# Reading the interface between a minibinder and a YopX domain protein

The target is a YopX domain-containing protein from Bacillaceae. Its binding site spreads across strands that carry nonpolar side chains, bordered by loops rich in charged ones.

Target sequence: MIRKGTYAKYNGKEYRFVDLDDGTVNLVSHNSEENGFIHYDNDIYIKHVNVDTLEETYIINPYAKYKGEIFGVSNAEDGKVLLATSDAELGESFQFNLVDKYFYSKKVDLIEVEIIEDILPYSID

The starting design, a 63-residue minibinder: MYELRVVIEEADSESEARAMARMQFASLVAQLRRGEIAGKPRVELRRRDGYYEYTITYYRRRR

Predicted starting complex, target first:
Amino acid sequence: MIRKGTYAKYNGKEYRFVDLDDGTVNLVSHNSEENGFIHYDNDIYIKHVNVDTLEETYIINPYAKYKGEIFGVSNAEDGKVLLATSDAELGESFQFNLVDKYFYSKKVDLIEVEIIEDILPYSID
Amino acid sequence: MYELRVVIEEADSESEARAMARMQFASLVAQLRRGEIAGKPRVELRRRDGYYEYTITYYRRRR
């Protein structure tokens, strides 16, 4: 699974979260049996915690190296990932599908790429 | 004075994105009632290729 977006580390585990802008956040989980998490909706469980209890907060920007070039990357089904570029020359030369005026994409097997994660600190105000 | 804030967050599913956006919107409505933001927040949910995204736009009092 490609990790993409903003995360917090809490009690040694990584969670997505919602900043409630009052010194607290709601951690988001899909595990119904985690201590202190309560059911919110569908398969979503939340734990309301103080920002001061978060060990780290960071942003993950994932990329894929595919056949010598770097592309944006996201999840796809069945052991595949979705590569993306707004560069028409690259998209056409690597036989990507034109999805929108500025958006080329291609599904490839995960084994065909090297995943590179750019992880940056994130500060909750 | 008020400044424009744009929050863009990513999620792994539609249900996760909707839940997270709902939680954040509820928090912003509470802030609106306290005069900390101006006007009703605007929420957009977008399905992207391979992930989900929500965007919340609002004006906040400078801190």
């Amino acid at each position: 699974m490609i990790r993409k977006g903003t995360y917090a580390k809490y009690n040694g585990k990584e969670y997505r979260f919602v900043d409630l802008d009052d010194g607290t956040v709601n951690l988001v989980s899909h595990n119904s049996e985690e201590n202190g998490f309560i059911h919110y909706d569908n398969d979503i469980y939340i734990k309301h915690v103080n920002v001061d209890t978060l060990e780290e907060t960071y942003i993950i920007n994932p990329y894929a190296k595919y056949k010598g070039e770097i592309f944006g990357v996201s999840n796809a089904e069945d052991g595949k990932v979705l590569l993306a570029t707004s560069d028409a020359e690259l998209g056409e030369s690597f036989q990507f599908n034109l999805v929108d005026k500025y958006f080329y994409s291609k599904k490839v097997d995960l084994i065909e790429v090297e995943i590179i994660e750019d992880i940056l600190p994130y500060s909750i105000d | 004075m008020y400044e424009l804030r744009v929050v863009i967050e990513e999620a792994d599913s539609e249900s996760e994105a909707r839940a997270m956006a709902r939680m954040q919107f509820a928090s912003l409505v509470a802030q609106l009632r306290r005069g900390e933001i101006a006007g009703k927040p605007r929420v957009e949910l977008r399905r992207r290729d391979g992930y989900y995204e929500y965007t919340i736009t609002y004006y906040r009092r400078r801190r």

All structures and binding effects here are model predictions, and experiments might show something different. Each candidate is made from the template, meaning the best design so far, and compared with it.

## The helix face and its supporting strands

The first candidate has glutamate in place of Arg47, a residue on the binder's second strand with no lasting target contact. Predicted binding is essentially unchanged, and the edit is not kept. Glutamate also stays clear of the target, which may explain why reversing the charge matters little.

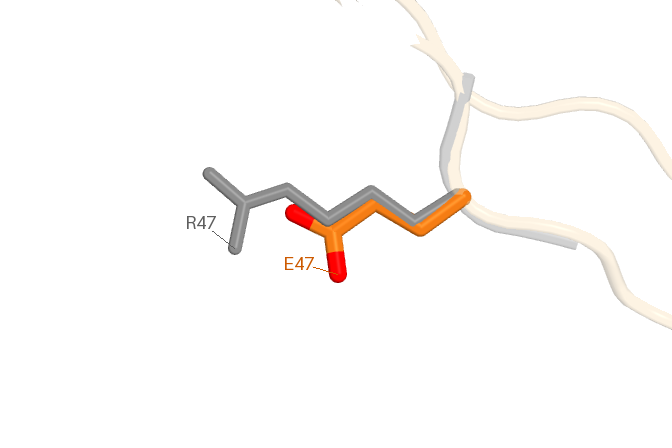
Glutamate (orange) in place of Arg47 (gray), with no target residue, blue in other close-ups, near enough to draw. The close-ups each come from a single predicted structure, whose polar contacts are dashed; the text goes by what most predictions agree on, which may be fewer bonds.

Next comes threonine in place of Met23, a helix residue nestled against the target's Val18, Asn26, Tyr40 and Ile46. Predicted binding is greatly reduced. Threonine touches Tyr40 and hydrogen-bonds to Asn26, but seems too short to reach the nonpolar Val18 and Ile46.

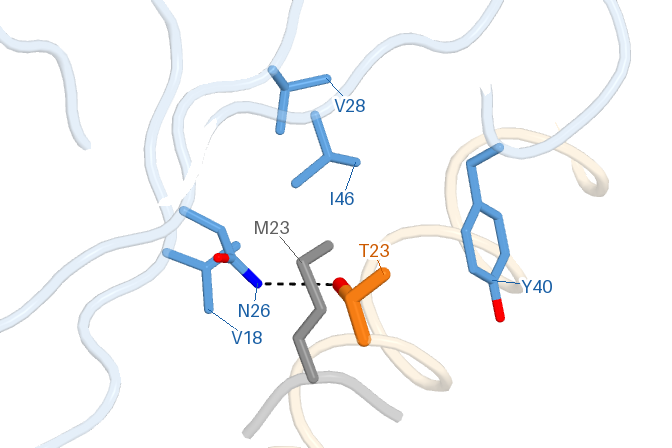
Threonine in place of Met23, among target Val18, Asn26, Tyr40 and Ile46.

Glutamine in place of Met23 is paired with tryptophan in place of Glu16, which salt-bridges target Arg16, hydrogen-bonds to His30 and touches Val28 and Ile44. The pair sharply reduces predicted binding. Both side chains keep their neighbors, but tryptophan loses the polar bonds and glutamine brings an amide into a largely nonpolar patch. Either could be responsible.

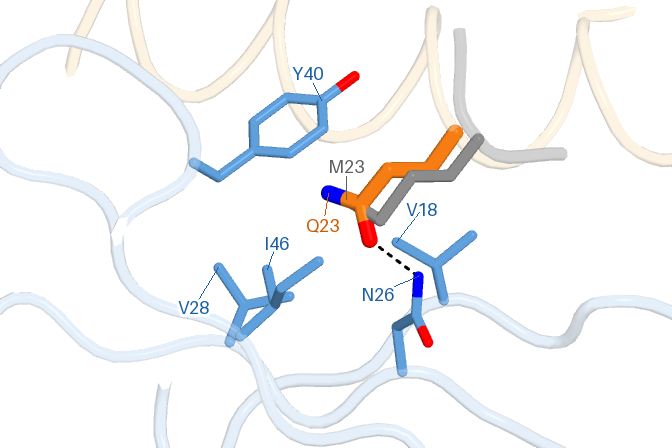
Glutamine in place of Met23, with target Val18, Asn26, Tyr40 and Ile46.

Leucine in place of Met23 offers that same patch a different nonpolar shape. Predicted binding is much reduced. The binder shifts, and leucine misses target Val18, suggesting that methionine's flexible, unbranched reach matters alongside its greasiness.

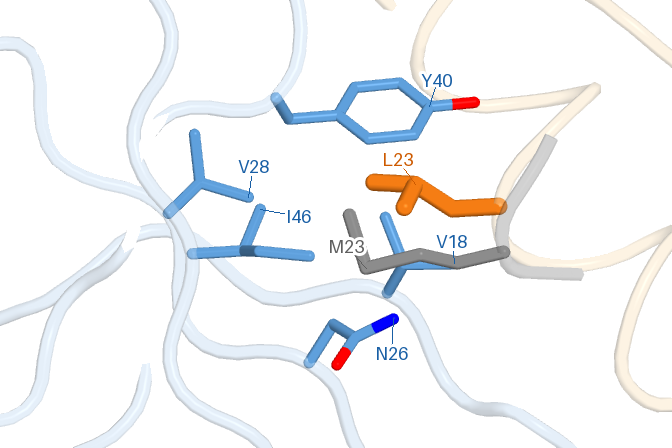
Leucine in place of Met23, near target Val18, Tyr40 and Ile46.

Another candidate has threonine in place of Ser15, which contacts target Asn42 and Asp43, and lysine in place of Ser27, which hydrogen-bonds to the backbone of target Leu20. Predicted binding holds about level, and the template stays. Threonine preserves serine's contacts, while lysine bonds instead to the target's Asp19 backbone and Asp21 side chain, apparently an even trade.

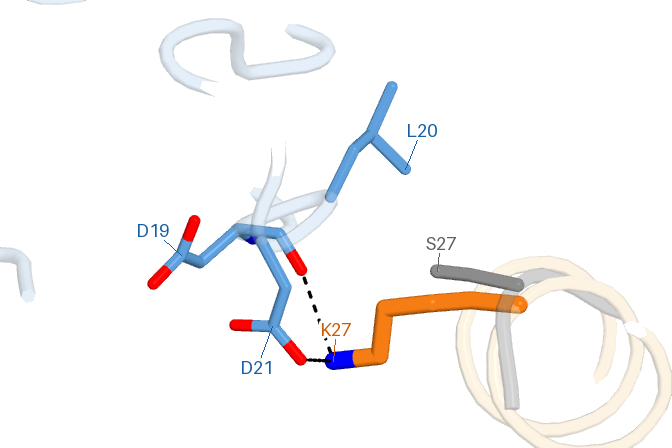
Lysine in place of Ser27, beside target Asp19, Leu20 and Asp21.

Alanine in place of Ser27 removes the hydroxyl that bonds to target Leu20. With predicted binding about unchanged, the edit is set aside. Alanine still rests on Leu20, so the hydrogen bond looks dispensable.

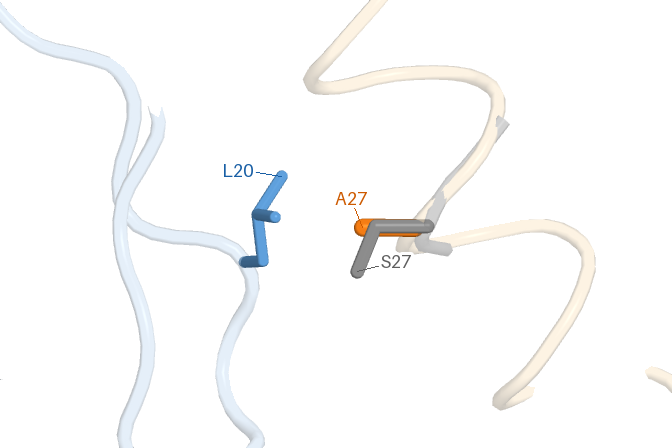
Alanine in place of Ser27, beside target Leu20.

Leucine in place of Met23 returns, now with glutamate in place of Tyr51, a third-strand residue that grazes target Lys4 and Ser74. Predicted binding falls steeply, and no reliable bound arrangement emerges. Leucine alone is already costly, so glutamate's share is unclear.

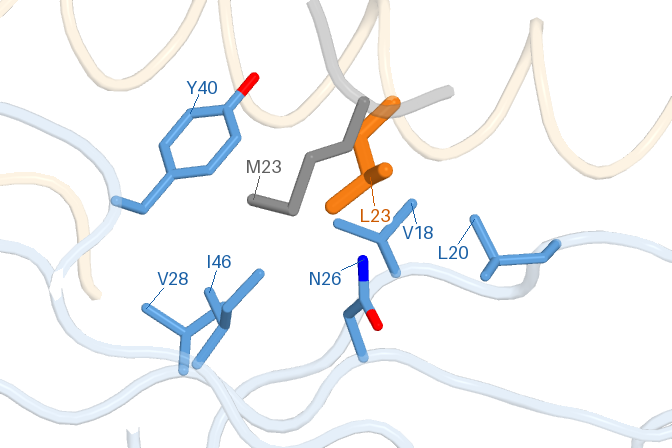
Leucine in place of Met23, overlaid on the template's pose near target Val18 and Tyr40.

## The charged rim

Tyrosine in place of Ala11, a loop residue brushing target Arg16, comes with asparagine in place of Arg60, which salt-bridges target Asp21. Predicted binding is strongly reduced. Tyrosine leans on Arg16, which loses its salt bridges to binder Asp12 and Glu16 while gaining one to Glu9, and asparagine lets go of Asp21. Either disturbance might account for the drop.

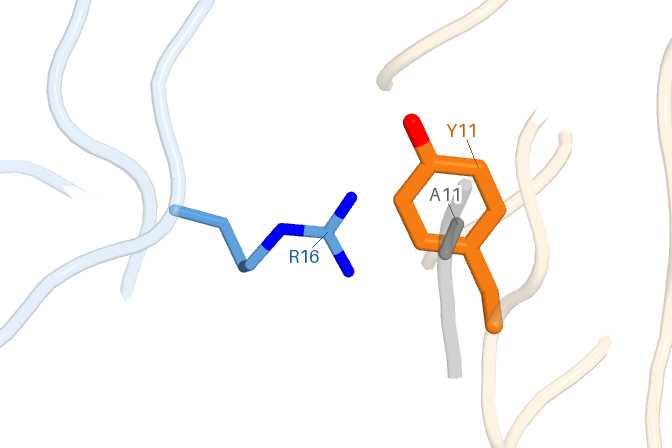
Tyrosine in place of Ala11, next to target Arg16.

Glutamate in place of Arg33 changes a helix position with no persistent target partner. Predicted binding is reduced. Glutamate finds no partner either, and although contacts rearrange elsewhere, nothing local explains the result.

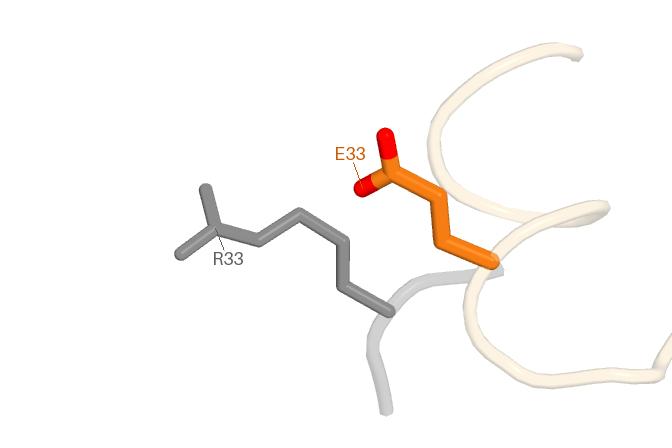
Glutamate in place of Arg33, with no target residue close enough to show.

Glutamine in place of Arg22 neutralizes a helix residue that pairs with target Asp41. This leaves predicted binding much the same, and arginine stays. A new hydrogen bond to target Tyr40 may offset the missing salt bridge.

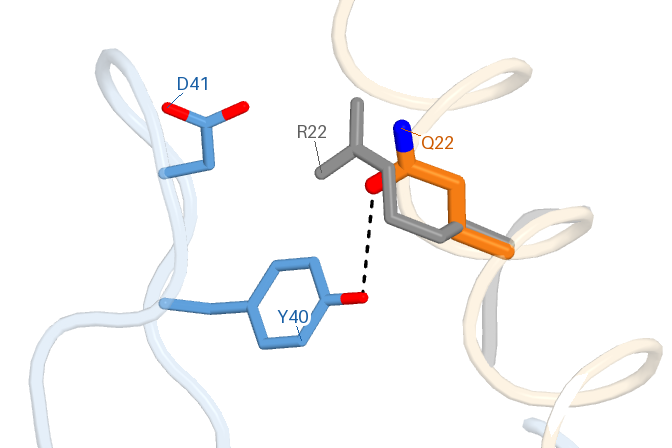
Glutamine in place of Arg22, with target Tyr40 and Asp41.

## The start of the helix and the nearby loops

One candidate combines leucine in place of Ser15, the partner of target Asp43, with serine in place of Asp49, a loop residue contacting target Ser74 and Leu82. Together they reduce predicted binding. Leucine cannot keep the hydrogen bond to Asp43, and serine only skims target Leu82, Val99 and Ser105, so both may contribute.

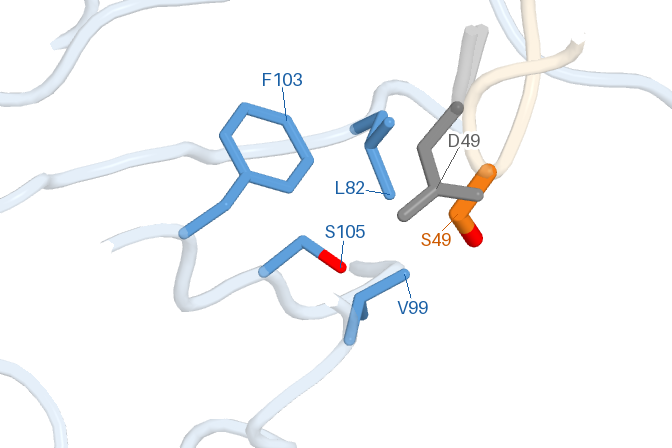
Serine in place of Asp49, near target Leu82, Val99, Phe103 and Ser105.

Tyrosine in place of Ala19 enlarges a helix residue lying against target Tyr40 and Ile44. The reduction in predicted binding is large, and the binder's placement becomes uncertain. The ring probably cannot fit where a methyl group sits.

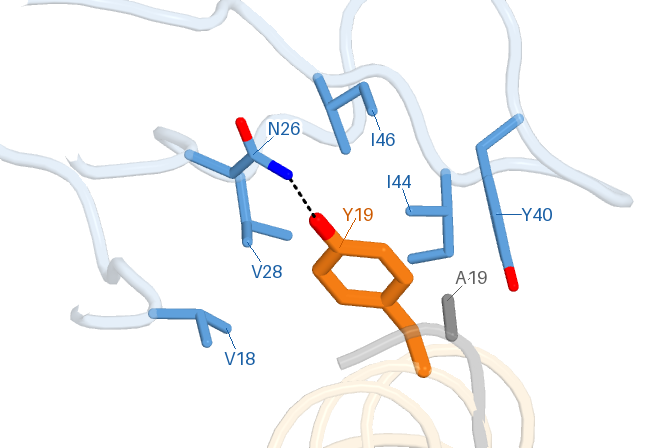
Tyrosine in place of Ala19, among target Val28, Tyr40 and Ile44.

Aspartate in place of Ala11 and valine in place of Glu16 both alter neighbors of target Arg16. Predicted binding is greatly reduced, with no dependable pose to inspect. Losing glutamate's salt bridge is a plausible cause, though the edits cannot be separated.

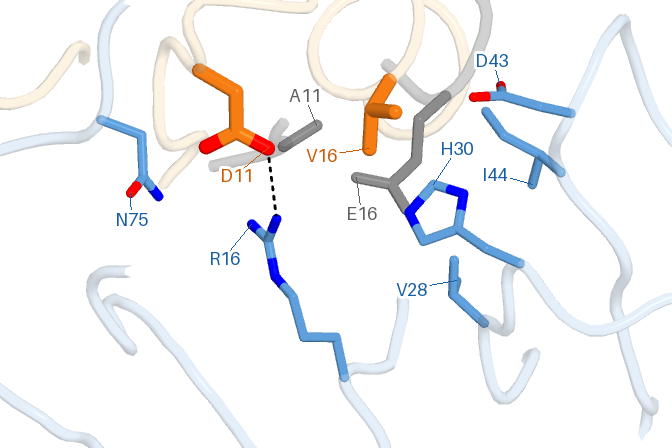
Valine in place of Glu16 and aspartate in place of Ala11, around target Arg16 and His30.

Leucine in place of Asp12 changes a loop residue that touches target Met1 and salt-bridges Arg16. Predicted binding drops sharply. Leucine settles against target Met1 and Asn75 as the binder shifts, suggesting that the lost charge pair helps position the helix.

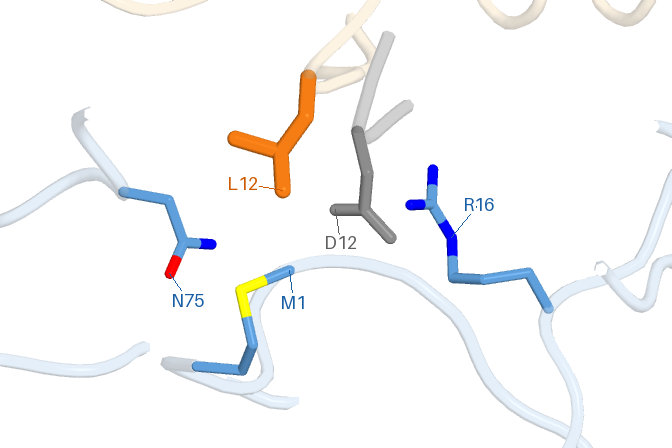
Leucine in place of Asp12, with target Met1, Arg16 and Asn75.

Aspartate in place of Glu16 accompanies phenylalanine in place of Ala19, at positions that both touch target Ile44. Predicted binding is heavily reduced, and the binder cannot be placed with confidence. The shorter acid may fall short of its partners, or the ring may crowd the interface.

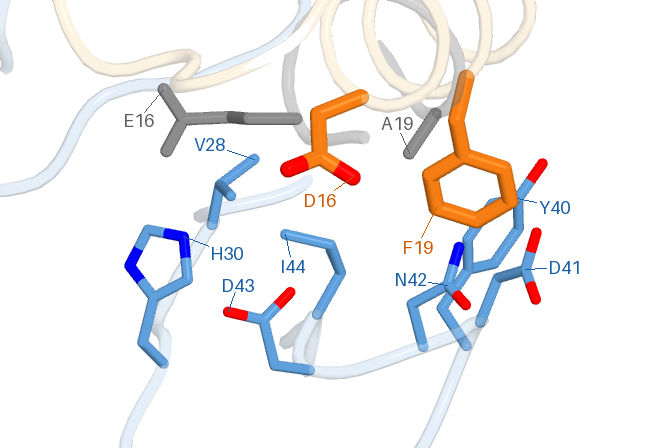
Aspartate in place of Glu16 and phenylalanine in place of Ala19, overlaid on the template's pose near target His30, Tyr40 and Ile44.

Tryptophan in place of Glu16, the partner of target Arg16 and His30, now joins tryptophan in place of Tyr54, a strand residue just brushing target Val18. Predicted binding is much reduced. Binder Trp16 spreads over the target without glutamate's polar bonds, while Trp54 hardly reaches it. The lost bonds are a likely but unisolated cause.

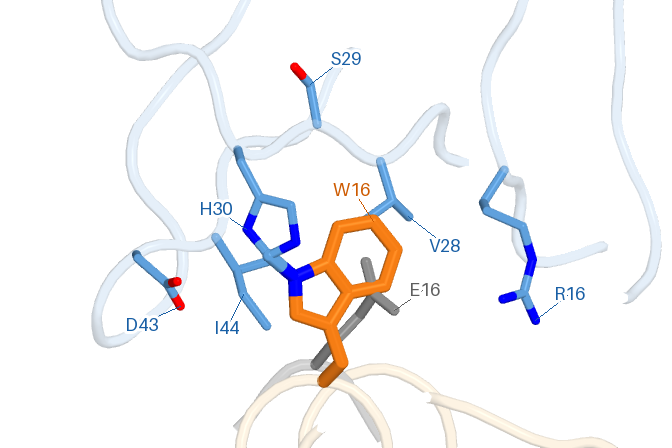
Tryptophan in place of Glu16, against target Arg16, Val28, Ser29, His30 and Ile44.

## The turn between strands and the helix face

Glycine in place of Arg48 removes a second-strand side chain that makes no regular target contact. Predicted binding is improved, and this candidate becomes the template. Glycine has no steady contact either, but neighboring Asp49 leaves target Leu82 for a salt bridge with target Lys107, close to the like-charged Glu77. Extra backbone freedom may let the loop resettle.

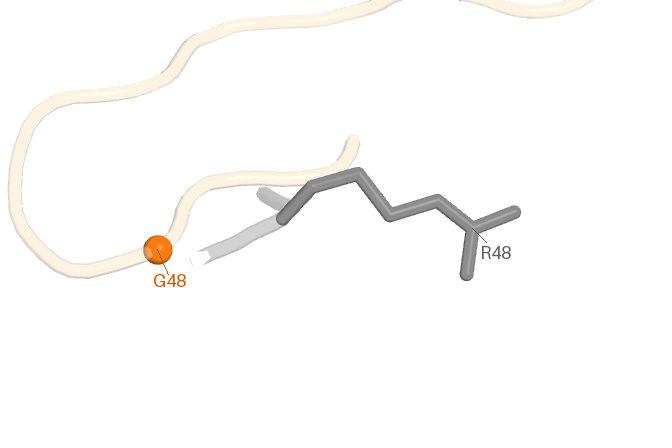
Glycine in place of Arg48, with no target residue within drawing range.

On this template come leucine in place of Gln24, which touches target Val18, and tryptophan in place of Asp49, now beside target Glu77 and Lys107. The pair improves predicted binding, and both edits are carried forward. Leucine meets target Leu20, while tryptophan lies against target Val99, Asp100 and Phe103. Covering more nonpolar surface probably helps, though neither edit can claim the credit alone.

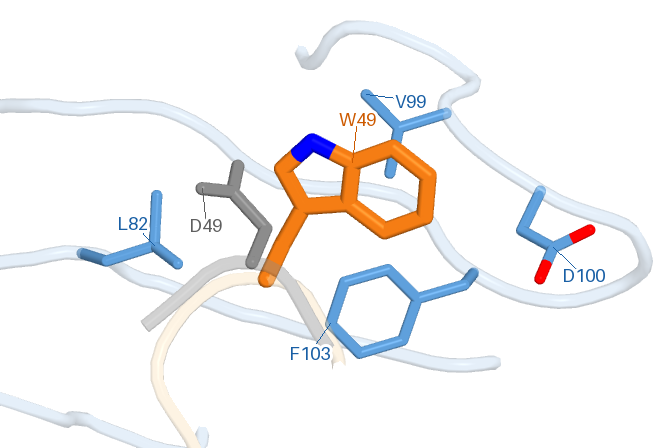
Tryptophan in place of Asp49 near target Val99, Asp100 and Phe103, with the old binder overlaid on the new pose.

Methionine in place of Ser15, now only grazing target Asn42 and Ile44, is paired with isoleucine in place of Ala19, which rests on target Tyr40. Predicted binding is reduced, so neither is kept. Methionine touches Asn42 and isoleucine adds target Asp41 and Ile44, but binder Asp12 and Glu16 lose their salt bridges to target Arg16. The added bulk may nudge the helix out of position.

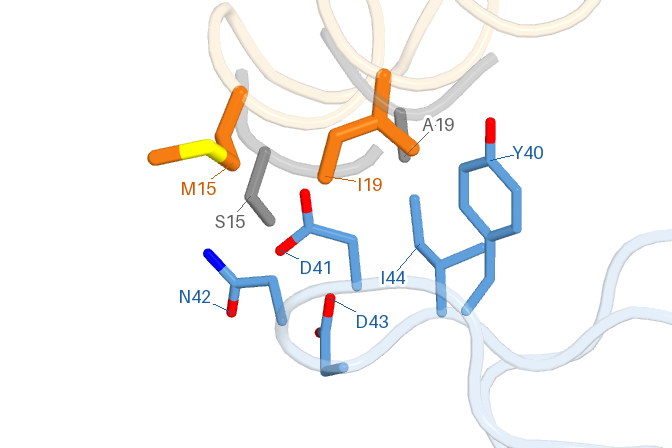
Isoleucine in place of Ala19 and methionine in place of Ser15, along target Tyr40 through Ile44.

## The whole interface

The best design overall has leucine in place of Gln24, glycine in place of Arg48 and tryptophan in place of Asp49. Its predicted binding is improved over the start, and its interface is modelled with confidence.

Final sequence: MYELRVVIEEADSESEARAMARMLFASLVAQLRRGEIAGKPRVELRRGWGYYEYTITYYRRRR

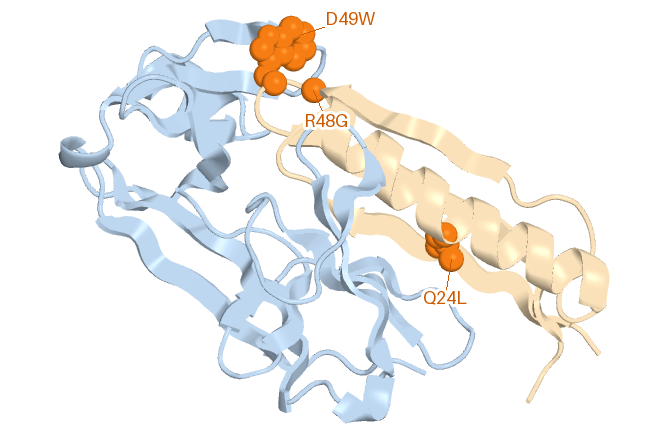
The final complex, with the target pale blue, the binder pale orange and the changed side chains as orange spheres.

The predictions favor a binder helix with a long, flexible, nonpolar methionine at position 23, facing target Val18, Tyr40 and Ile46, and a small alanine at 19. They also favor acidic partners for target Arg16: aspartate at 12 and probably glutamate at 16, although the latter is only ever edited alongside another position. Glycine suits position 48, and leucine at 24 together with tropheptan-free polar neighbors is untested: the supported combination is leucine at 24 with tryptophan at 49, reaching target Leu20 and the patch around Val99 and Phe103.

Binder positions 22, 27 and 47 tolerate the edits tried. The predictions argue against bulk at 19, short or branched side chains at 23, glutamate at 33, and trading the salt bridges around target Arg16 for extra packing.